# A minibinder on the helical face of a DUF47 family protein

The binder covers a stretch of neighbouring helices on its target, a DUF47 family protein. Tryptophans, a methionine and several aliphatic side chains give this surface nonpolar patches, while asparagines, a threonine and many acidic residues make the rest polar. The binder, 81 residues long, meets it with an N-terminal loop, helix 1 and helix 3.

Target sequence: MSPRLSSFLQFKIQSTRRLLGWITPKRGEDVLKMVEDHLELTKNAVSSLYKLVESASEDGEDTKRLYNSLSALEMEADDLRRQMVQELTKGEMFPEEREDLMELVRAVDWIADWSKEAGRILIVIPFRKSPQAMKKAAQDMCRANLDCVTVLAKCIHELHANNHKEALNLANQVELLEEDLDELYSIARGYLAIMEFTDFSTGSLILLNMFLNALETIADWCENTADIVRAIAVRIQ

Starting binder sequence: MELFPVTIAKFDETVDQMVRQAKRLGTDLSGLLARYRRARAALSASAGSSRAEQSARLLEVHDVFSRIFLEAKQARKEARR

In silico complex, binder last:
């Protein structure tokens, strides 16, 4: 291709991208990349919560420090959320695309946010005193949450790469992983209902129940995010 | 005194988001939202009460939260069809 023909084709490509830029395909791609970056921080936050639950299950001596590390990761993720919101309010974008991406940004932020909240609740209850079955259930739920967010990160990567078939397949896997965690949650609530919890006040038992719900909420927001990916992938088709 | 005000504020924000999301999907949760807000007012009013009373009010808040959570989740599942 001659340099002048190549320049003409590049001009036509640039002009076409400018028209599609009014519907913001490039800006949407930039936000999706930032969502990938946010999910890496969020995956680290979920992993940090898992370590915090392990520590709280054993001796609990590092729980405050581990919570502060988790809180710092959530703060970084929240900073990136604000940057994503700023990108979505710049320039022109079709209202449906902006709404879909804004929902996506908010949904991914809730995952990190609820990871921090789960940790905040955990550090004020005598979790080390829980029955071993409850400790294992909480750890299994943390593992399942880490699996959920890991698959979700791949799902967003594929959506960004315009591999919509694989993004939809991964979204279905997130849904199945959330269903597994929902079953673990039901089992853990069963333990709460029937087991003896030595040295738990009534308030601590309520907070333990809220902690278990927070663990389920992390996975539910992963599934909610996957639902938004499905809506985006279908709309573009 | 209100127990764990940061945690409760997070629940408030999440309820608002779940109700808005459900409404966009055609599910009206305004009745449950009103129940939630009444439970929250009772919890706030219990700040000078015994820890047992505060715990009872917190349990009521979380019960309504859980019901909204399940209804919002069901609305999303129906929308996938």

All structures here are computed, as is each verdict on whether an edit helps, harms or leaves binding alone; nothing was measured. Each step makes one edit to the working design, the best variant so far, and is compared with it. Edited positions always belong to the binder.

## The central face and its flanks

Step 1. What happens when F11→D puts an aspartate into helix 1?

Result: The edit is predicted to diminish binding. The binder's F11 rests against target W114 and M210, whereas the aspartate variant cannot be placed on the target reliably, so its contacts are unknown. A short, charged side chain probably makes a poor substitute for a ring on this nonpolar patch.

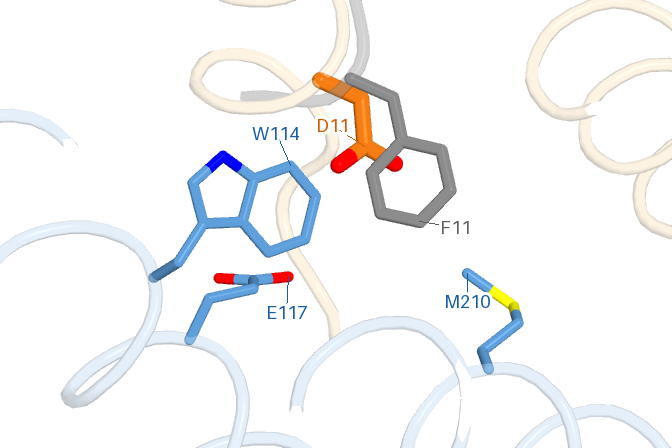
F11→D, with the old side chain in gray, the new one in orange and target W114, E117 and M210 in blue. Dashes in these pictures mark polar contacts in a single prediction; the description keeps to bonds found in a majority of the models.

Step 2. How does the design respond to R76→T in helix 3?

Result: Predicted binding is greatly diminished. The binder's R76 forms salt bridges with target D220 and D227 and lies against N224. No dependable model of the complex emerges with threonine, which has neither the charge nor the reach to take over that role. The starting sequence remains the working design.

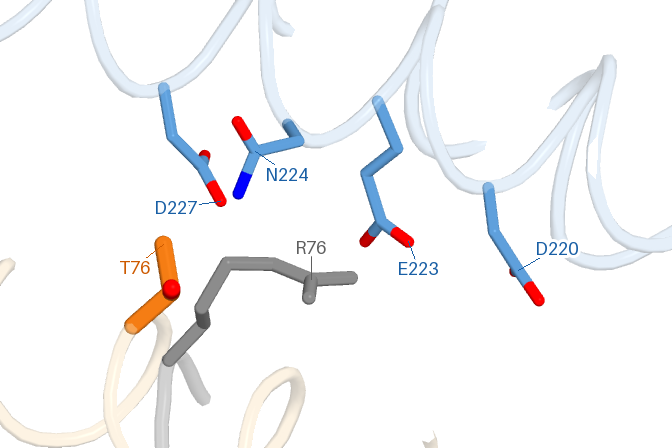
R76→T beside target D220, E223, N224 and D227.

Step 3. What does T7→N do in the N-terminal loop?

Result: It is predicted to boost binding, and N7 enters the working design. T7 hydrogen-bonds to target E117 and touches both E117 and I121, while N7 keeps only a backbone hydrogen bond to E117.

Elsewhere, binder E13 gains contact with target W110, and binder Q21 with target W221. Binder F4, V6 and K10 lose their packing against target V124, R120 and E117, respectively. One reading is that a looser loop lets helix 1 settle onto the tryptophans, since the contacts at position 7 alone do not explain the gain.

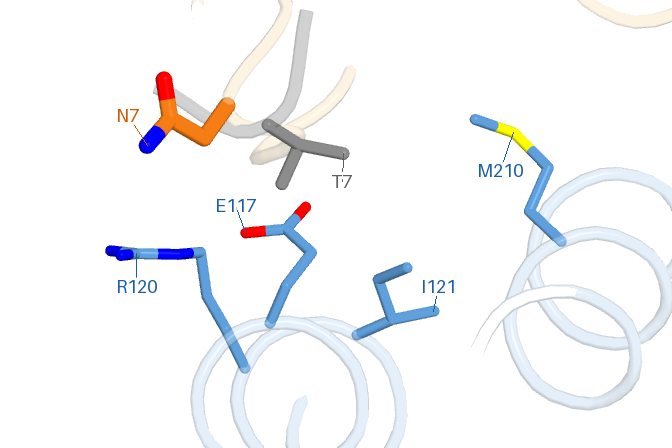
T7→N with target E117, R120, I121 and M210.

Step 4. Farther along helix 1, what follows from R24→A?

Result: Binding is expected to diminish. The binder's R24 makes a salt bridge with target E103, and alanine finds no lasting partner. The charge pair appears to be useful even at this end of the contact surface, so R24 stays.

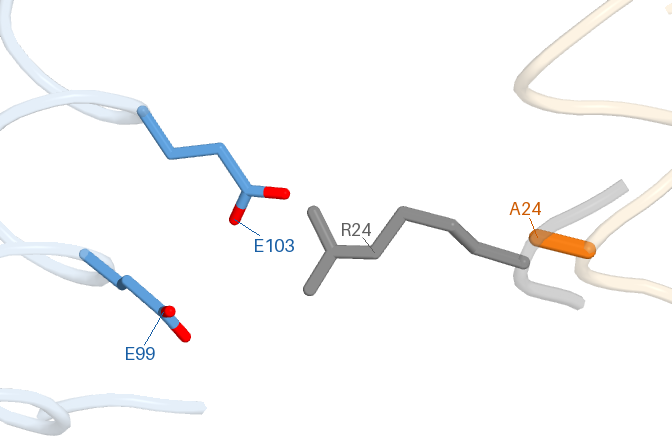
R24→A near target E99 and E103.

Step 5. What is the effect of R80→H, near the binder's C-terminus?

Result: This edit is predicted to diminish binding sharply. R80 forms salt bridges with target E175, E223 and D227, although it also sits near the positive R230. Histidine still touches E175 and hydrogen-bonds to D227, but the salt bridges disappear. Being shorter and mostly neutral, it probably serves this acidic cluster poorly, and a new hydrogen bond from binder H62 to target N209 does not compensate.

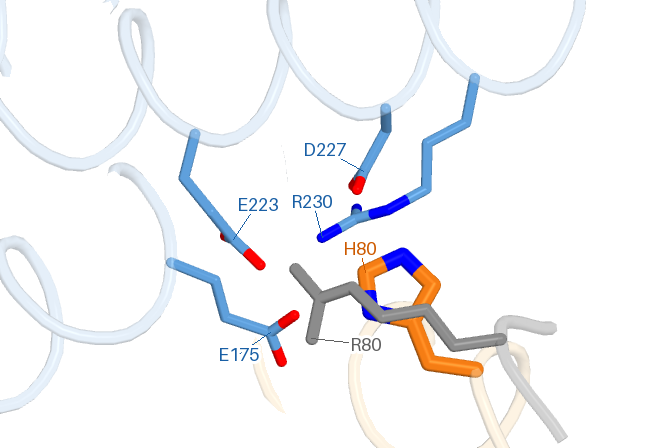
R80→H among target E175, E223, D227 and R230.

## Along helices 1 and 3

Step 6. How does H62→W fare in helix 3?

Result: Modelled binding diminishes by a large margin. Both rings lie against target M210 and N213, but only histidine hydrogen-bonds to N213. With tryptophan, binder K10 also loses touch with target W114, while binder F11 meets target E117. The site seems to favor a compact polar ring over extra bulk.

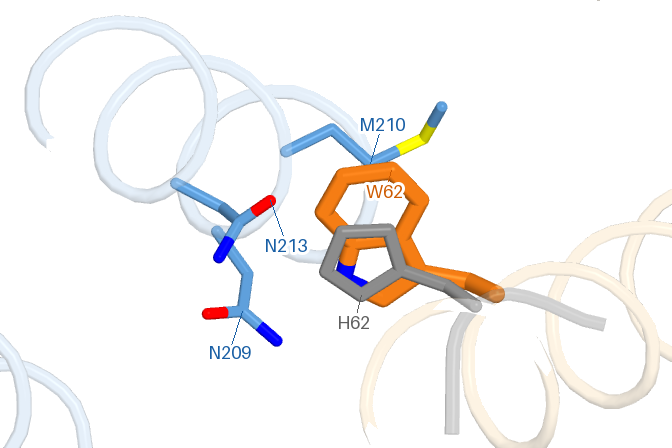
H62→W next to target N209, M210 and N213.

Step 7. What comes of placing an aliphatic side chain in helix 1 with F11→L?

Result: Leucine is predicted to diminish binding. It keeps phenylalanine's contact with target W114 but misses M210, and binder Q21 comes away from target W221. Nonpolar character alone appears insufficient here, perhaps because it takes an aromatic ring to span the patch.

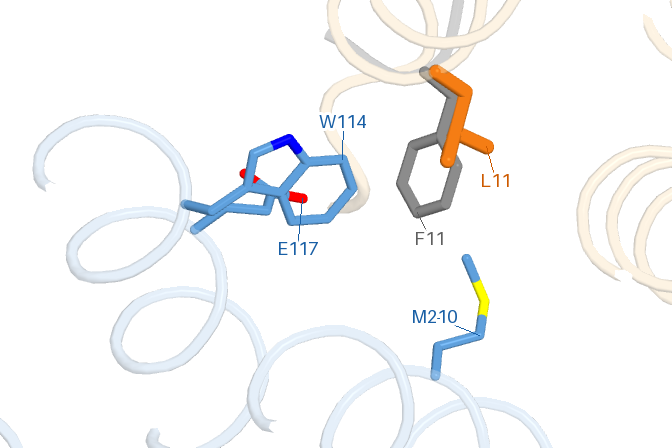
F11→L alongside target W114, E117 and M210.

Step 8. What does the design make of R80→N?

Result: Computed binding diminishes. Asparagine hydrogen-bonds to target D227 but gives up arginine's salt bridges with E175, E223 and D227, as well as its packing on E175. Binder K77 picks up a salt bridge with target E223, which may explain why the loss is milder than with histidine. Both edits suggest that this position needs a long, positive side chain.

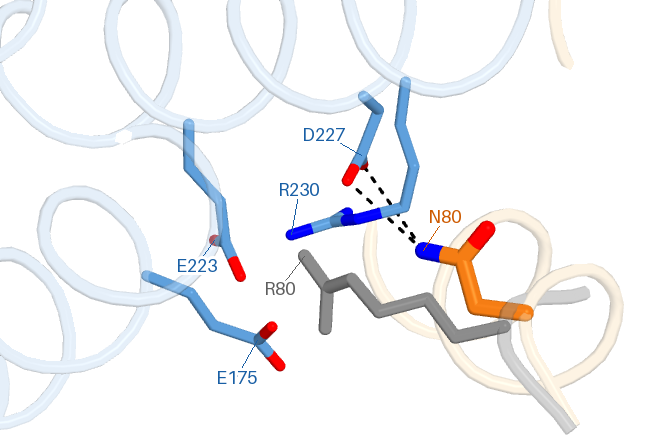
R80→N with target E175, E223, D227 and R230.

Step 9. How does Q21→S in helix 1 affect the design?

Result: The edit is expected to diminish binding severely. The binder's Q21 leans on target W221 and hydrogen-bonds to N224, whereas serine holds no steady contact. Serine can form hydrogen bonds too, but it is probably too short to deliver one across this gap.

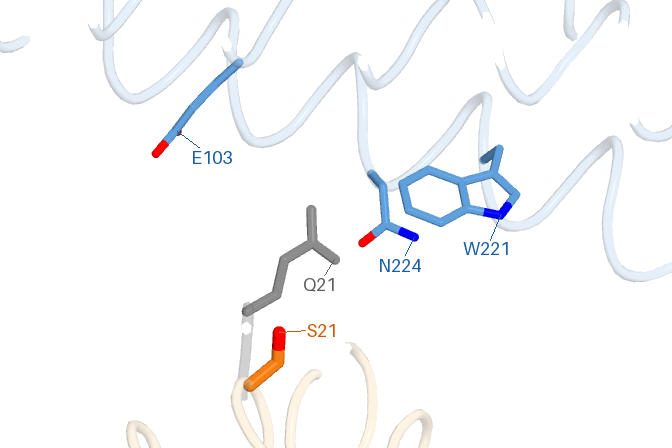
Q21→S near target E103, W221 and N224.

Step 10. What happens when R76→Y brings an aromatic ring to helix 3?

Result: Tyrosine is predicted to diminish binding greatly. In the working design, R76 pairs with target D220, E223 and D227 and rests on N224. The variant's position on the target is too uncertain for contacts to be assigned. Since both small threonine and large tyrosine fare badly, the likely requirement is positive charge on a flexible side chain.

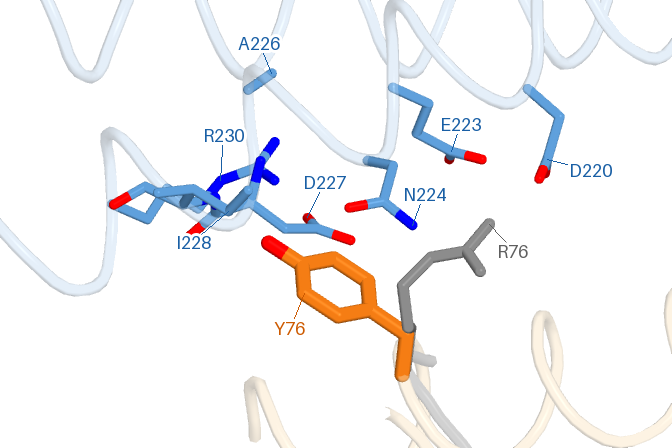
R76→Y, with the variant overlaid on the earlier design's pose, near target D220, E223, N224 and D227.

## Around the target's tryptophans and methionine

Step 11. What is the outcome of T14→Y in helix 1?

Result: Predicted binding diminishes steeply. The binder's T14 sits against target W114 and hydrogen-bonds to it. Tyrosine spreads across target W110, W114, T217 and W221 and hydrogen-bonds to W221 instead. Binder V6 gains contact with target I121, but binder Q21 loses its contact with W221.

Touching more of the target does not guarantee a better design. The large ring may crowd helix 1, and the original hydrogen bond may be worth more than its replacement.

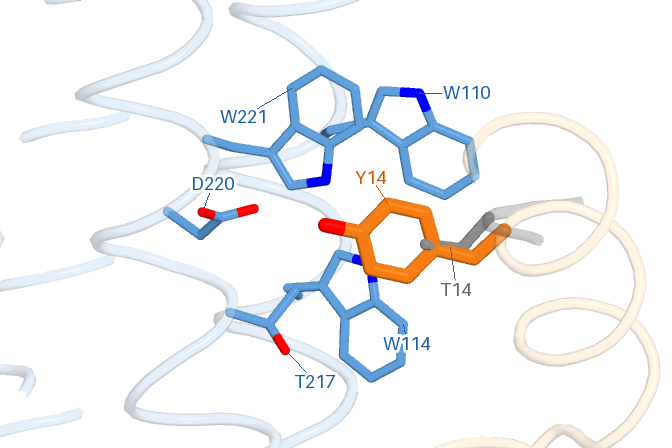
T14→Y among target W110, W114, T217, D220 and W221.

Step 12. What does a positive charge do when introduced by H62→R?

Result: It is predicted to diminish binding strongly. Arginine stays against target M210 but loses histidine's packing and hydrogen bond with N213. Binder E13 also leaves target W110, while binder P5 gains a backbone hydrogen bond to target R120. Both replacements for H62 are larger and lack its bond to N213, so size, that bond or both may matter.

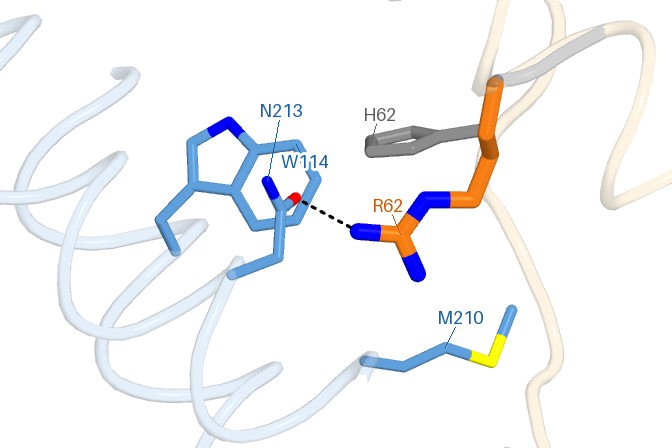
H62→R, with the old binder overlaid on the new pose, beside target W114, M210 and N213.

Step 13. How does the design fare with E13→Y in helix 1?

Result: Binding is expected to diminish substantially. Glutamate and tyrosine both touch target W110, so the local contacts leave the outcome unexplained. Farther along the helix, binder Q17 and Q21 both lose contact with target W221, which hints that the ring alters how helix 1 lies on the surface.

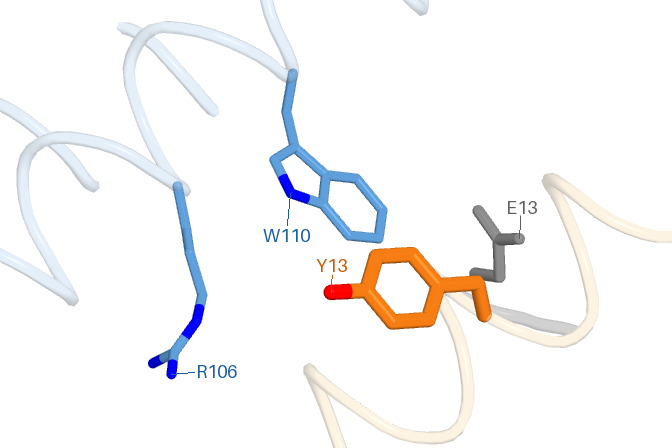
E13→Y next to target R106 and W110.

Step 14. What follows from K10→P, early in helix 1?

Result: Proline greatly diminishes modelled binding. K10 lies along target W110, D113 and W114 and forms a salt bridge with D113, while proline merely grazes W110, W114 and E117. Binder N7 gains contact with target R120, but binder E13 ends up near the similarly charged D113. The lost packing and charge pair are plausible causes, and proline may also distort the helix.

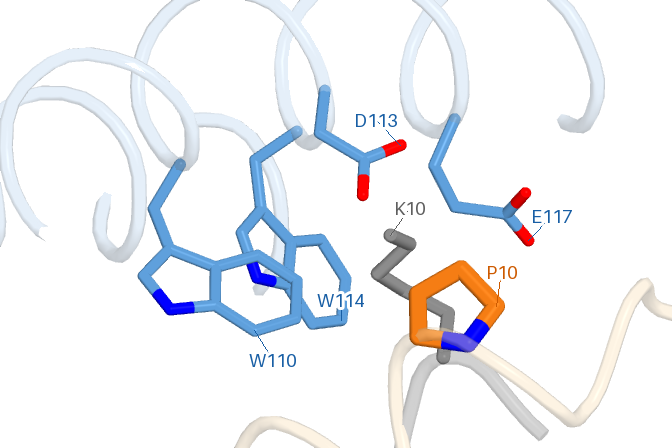
K10→P with target W110, D113, W114 and E117.

Step 15. What happens when Q21→R lengthens a side chain in helix 1?

Result: The edit is predicted to diminish binding. Glutamine's packing on target W221 and hydrogen bond to N224 give way to glancing contacts with E103, W221, N224 and I228. Taken with the serine variant, this suggests that glutamine's intermediate length and amide tip suit the site.

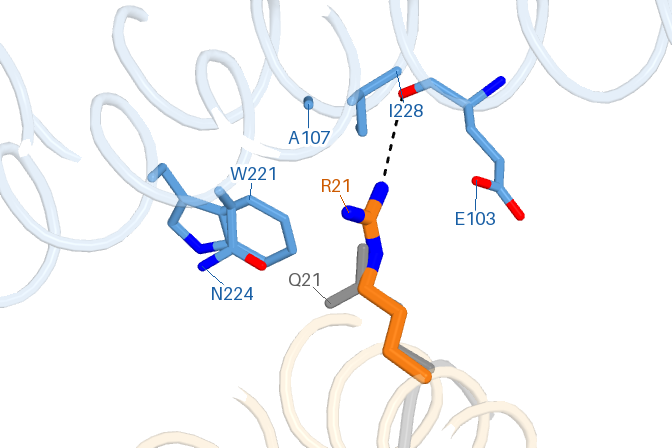
Q21→R near target E103, W221, N224 and I228.

Step 16. What is the effect of adding a hydroxyl with F11→Y?

Result: Tyrosine is predicted to boost binding greatly, and Y11 joins N7 in the working design. It preserves phenylalanine's contacts with target W114 and M210 and also reaches E117. Elsewhere, binder R80 gains packing against target D227.

Unlike aspartate or leucine, tyrosine keeps the aromatic ring, and its polar tip may suit the border between the nonpolar patch and E117. No hydrogen bond from that hydroxyl is seen, however, so the contacts only partly explain so large a gain.

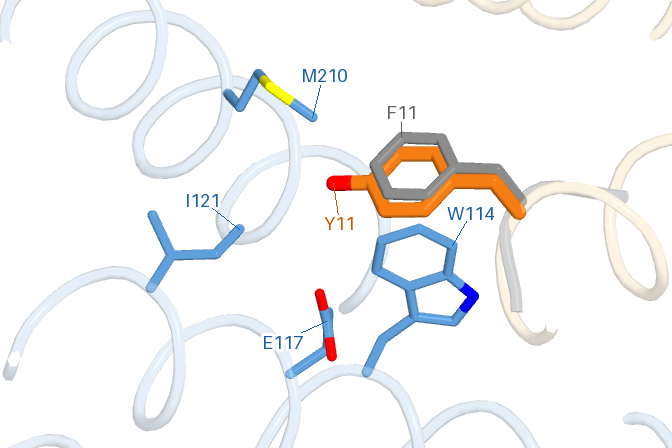
F11→Y alongside target W114, E117, I121 and M210.

## The middle of helix 3

Step 17. What comes of exchanging a ring for an amine with F69→K?

Result: The exchange boosts predicted binding, and K69 is carried forward. F69 rests on target E216, T217 and D220, a polar setting for a nonpolar ring. Lysine still touches T217, forms a salt bridge with E216, and hydrogen-bonds to T217 and to both the side chain and backbone of N213.

Binder S66 also gains a hydrogen bond to target N213. The closer chemical match seems to outweigh the loss of binder R24's salt bridge with target E99 and of binder R80's packing on target D227.

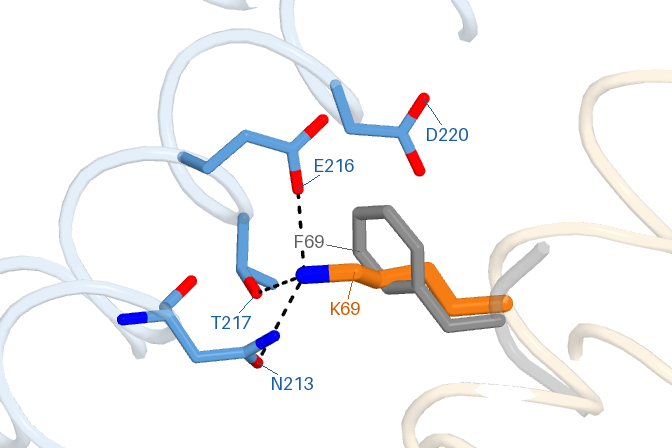
F69→K among target N213, E216, T217 and D220.

Step 18. How does K69→Y fare at the same position?

Result: Binding is predicted to diminish sharply, so K69 stays. Tyrosine lies on target E216, T217 and D220 and hydrogen-bonds to E216, but lysine's salt bridge and its bonds to N213 and T217 are gone. Binder S66 loses its bond to N213, and binder T14 and Q21 come off target W221. Lysine outranks both aromatic residues, probably because a flexible, charged tip serves these polar groups better.

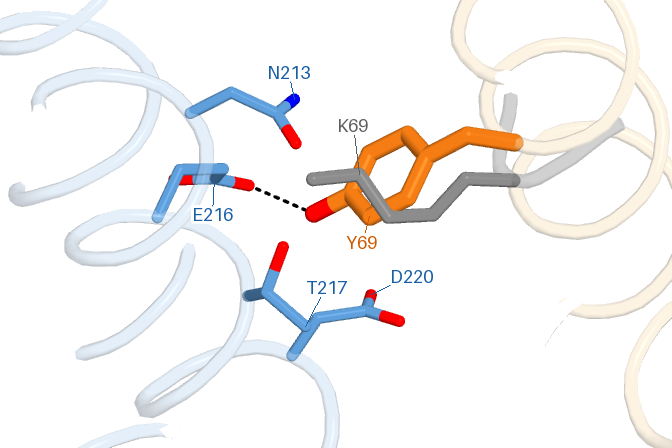
K69→Y beside target N213, E216, T217 and D220.

## The whole interface

The best design in the series carries T7→N, F11→Y and F69→K. Together these edits are predicted to boost binding greatly over the start, and the interface is modelled with confidence.

Final binder sequence: MELFPVNIAKYDETVDQMVRQAKRLGTDLSGLLARYRRARAALSASAGSSRAEQSARLLEVHDVFSRIKLEAKQARKEARR

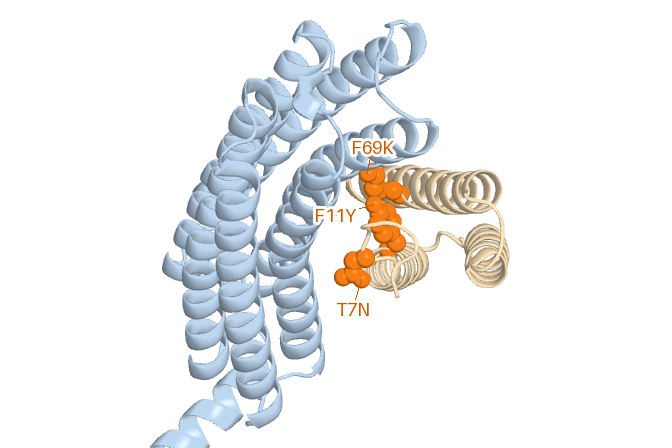
The final complex, with the target in pale blue, the binder in pale orange and the side chains that differ from the start as orange spheres.

Over the target's tryptophans, the predictions favor side chains of closely matched size. Binder position 11 does best with an aromatic ring spanning target W114 and M210, preferably tyrosine, although its contact with E117 does not persist in the final model. Binder K10 pairs with target D113, the small T14 hydrogen-bonds to target W114, and Q21 reaches target W221 and N224. In the adjoining loop, asparagine is preferred to threonine at position 7.

Over the polar and acidic regions, the predictions favor a compact histidine at binder position 62, beside target M210 and N213, and long, positive side chains facing the acids. Binder R24 meets target E103, K69 meets target E216 and its polar neighbours, and R76 and R80 share the target cluster of E175, D220, E223 and D227.

The predictions argue against removing those positive charges, putting bulky rings at binder positions 13, 14, 62 or 69, shortening or lengthening Q21, giving up the ring at position 11, or placing proline at position 10.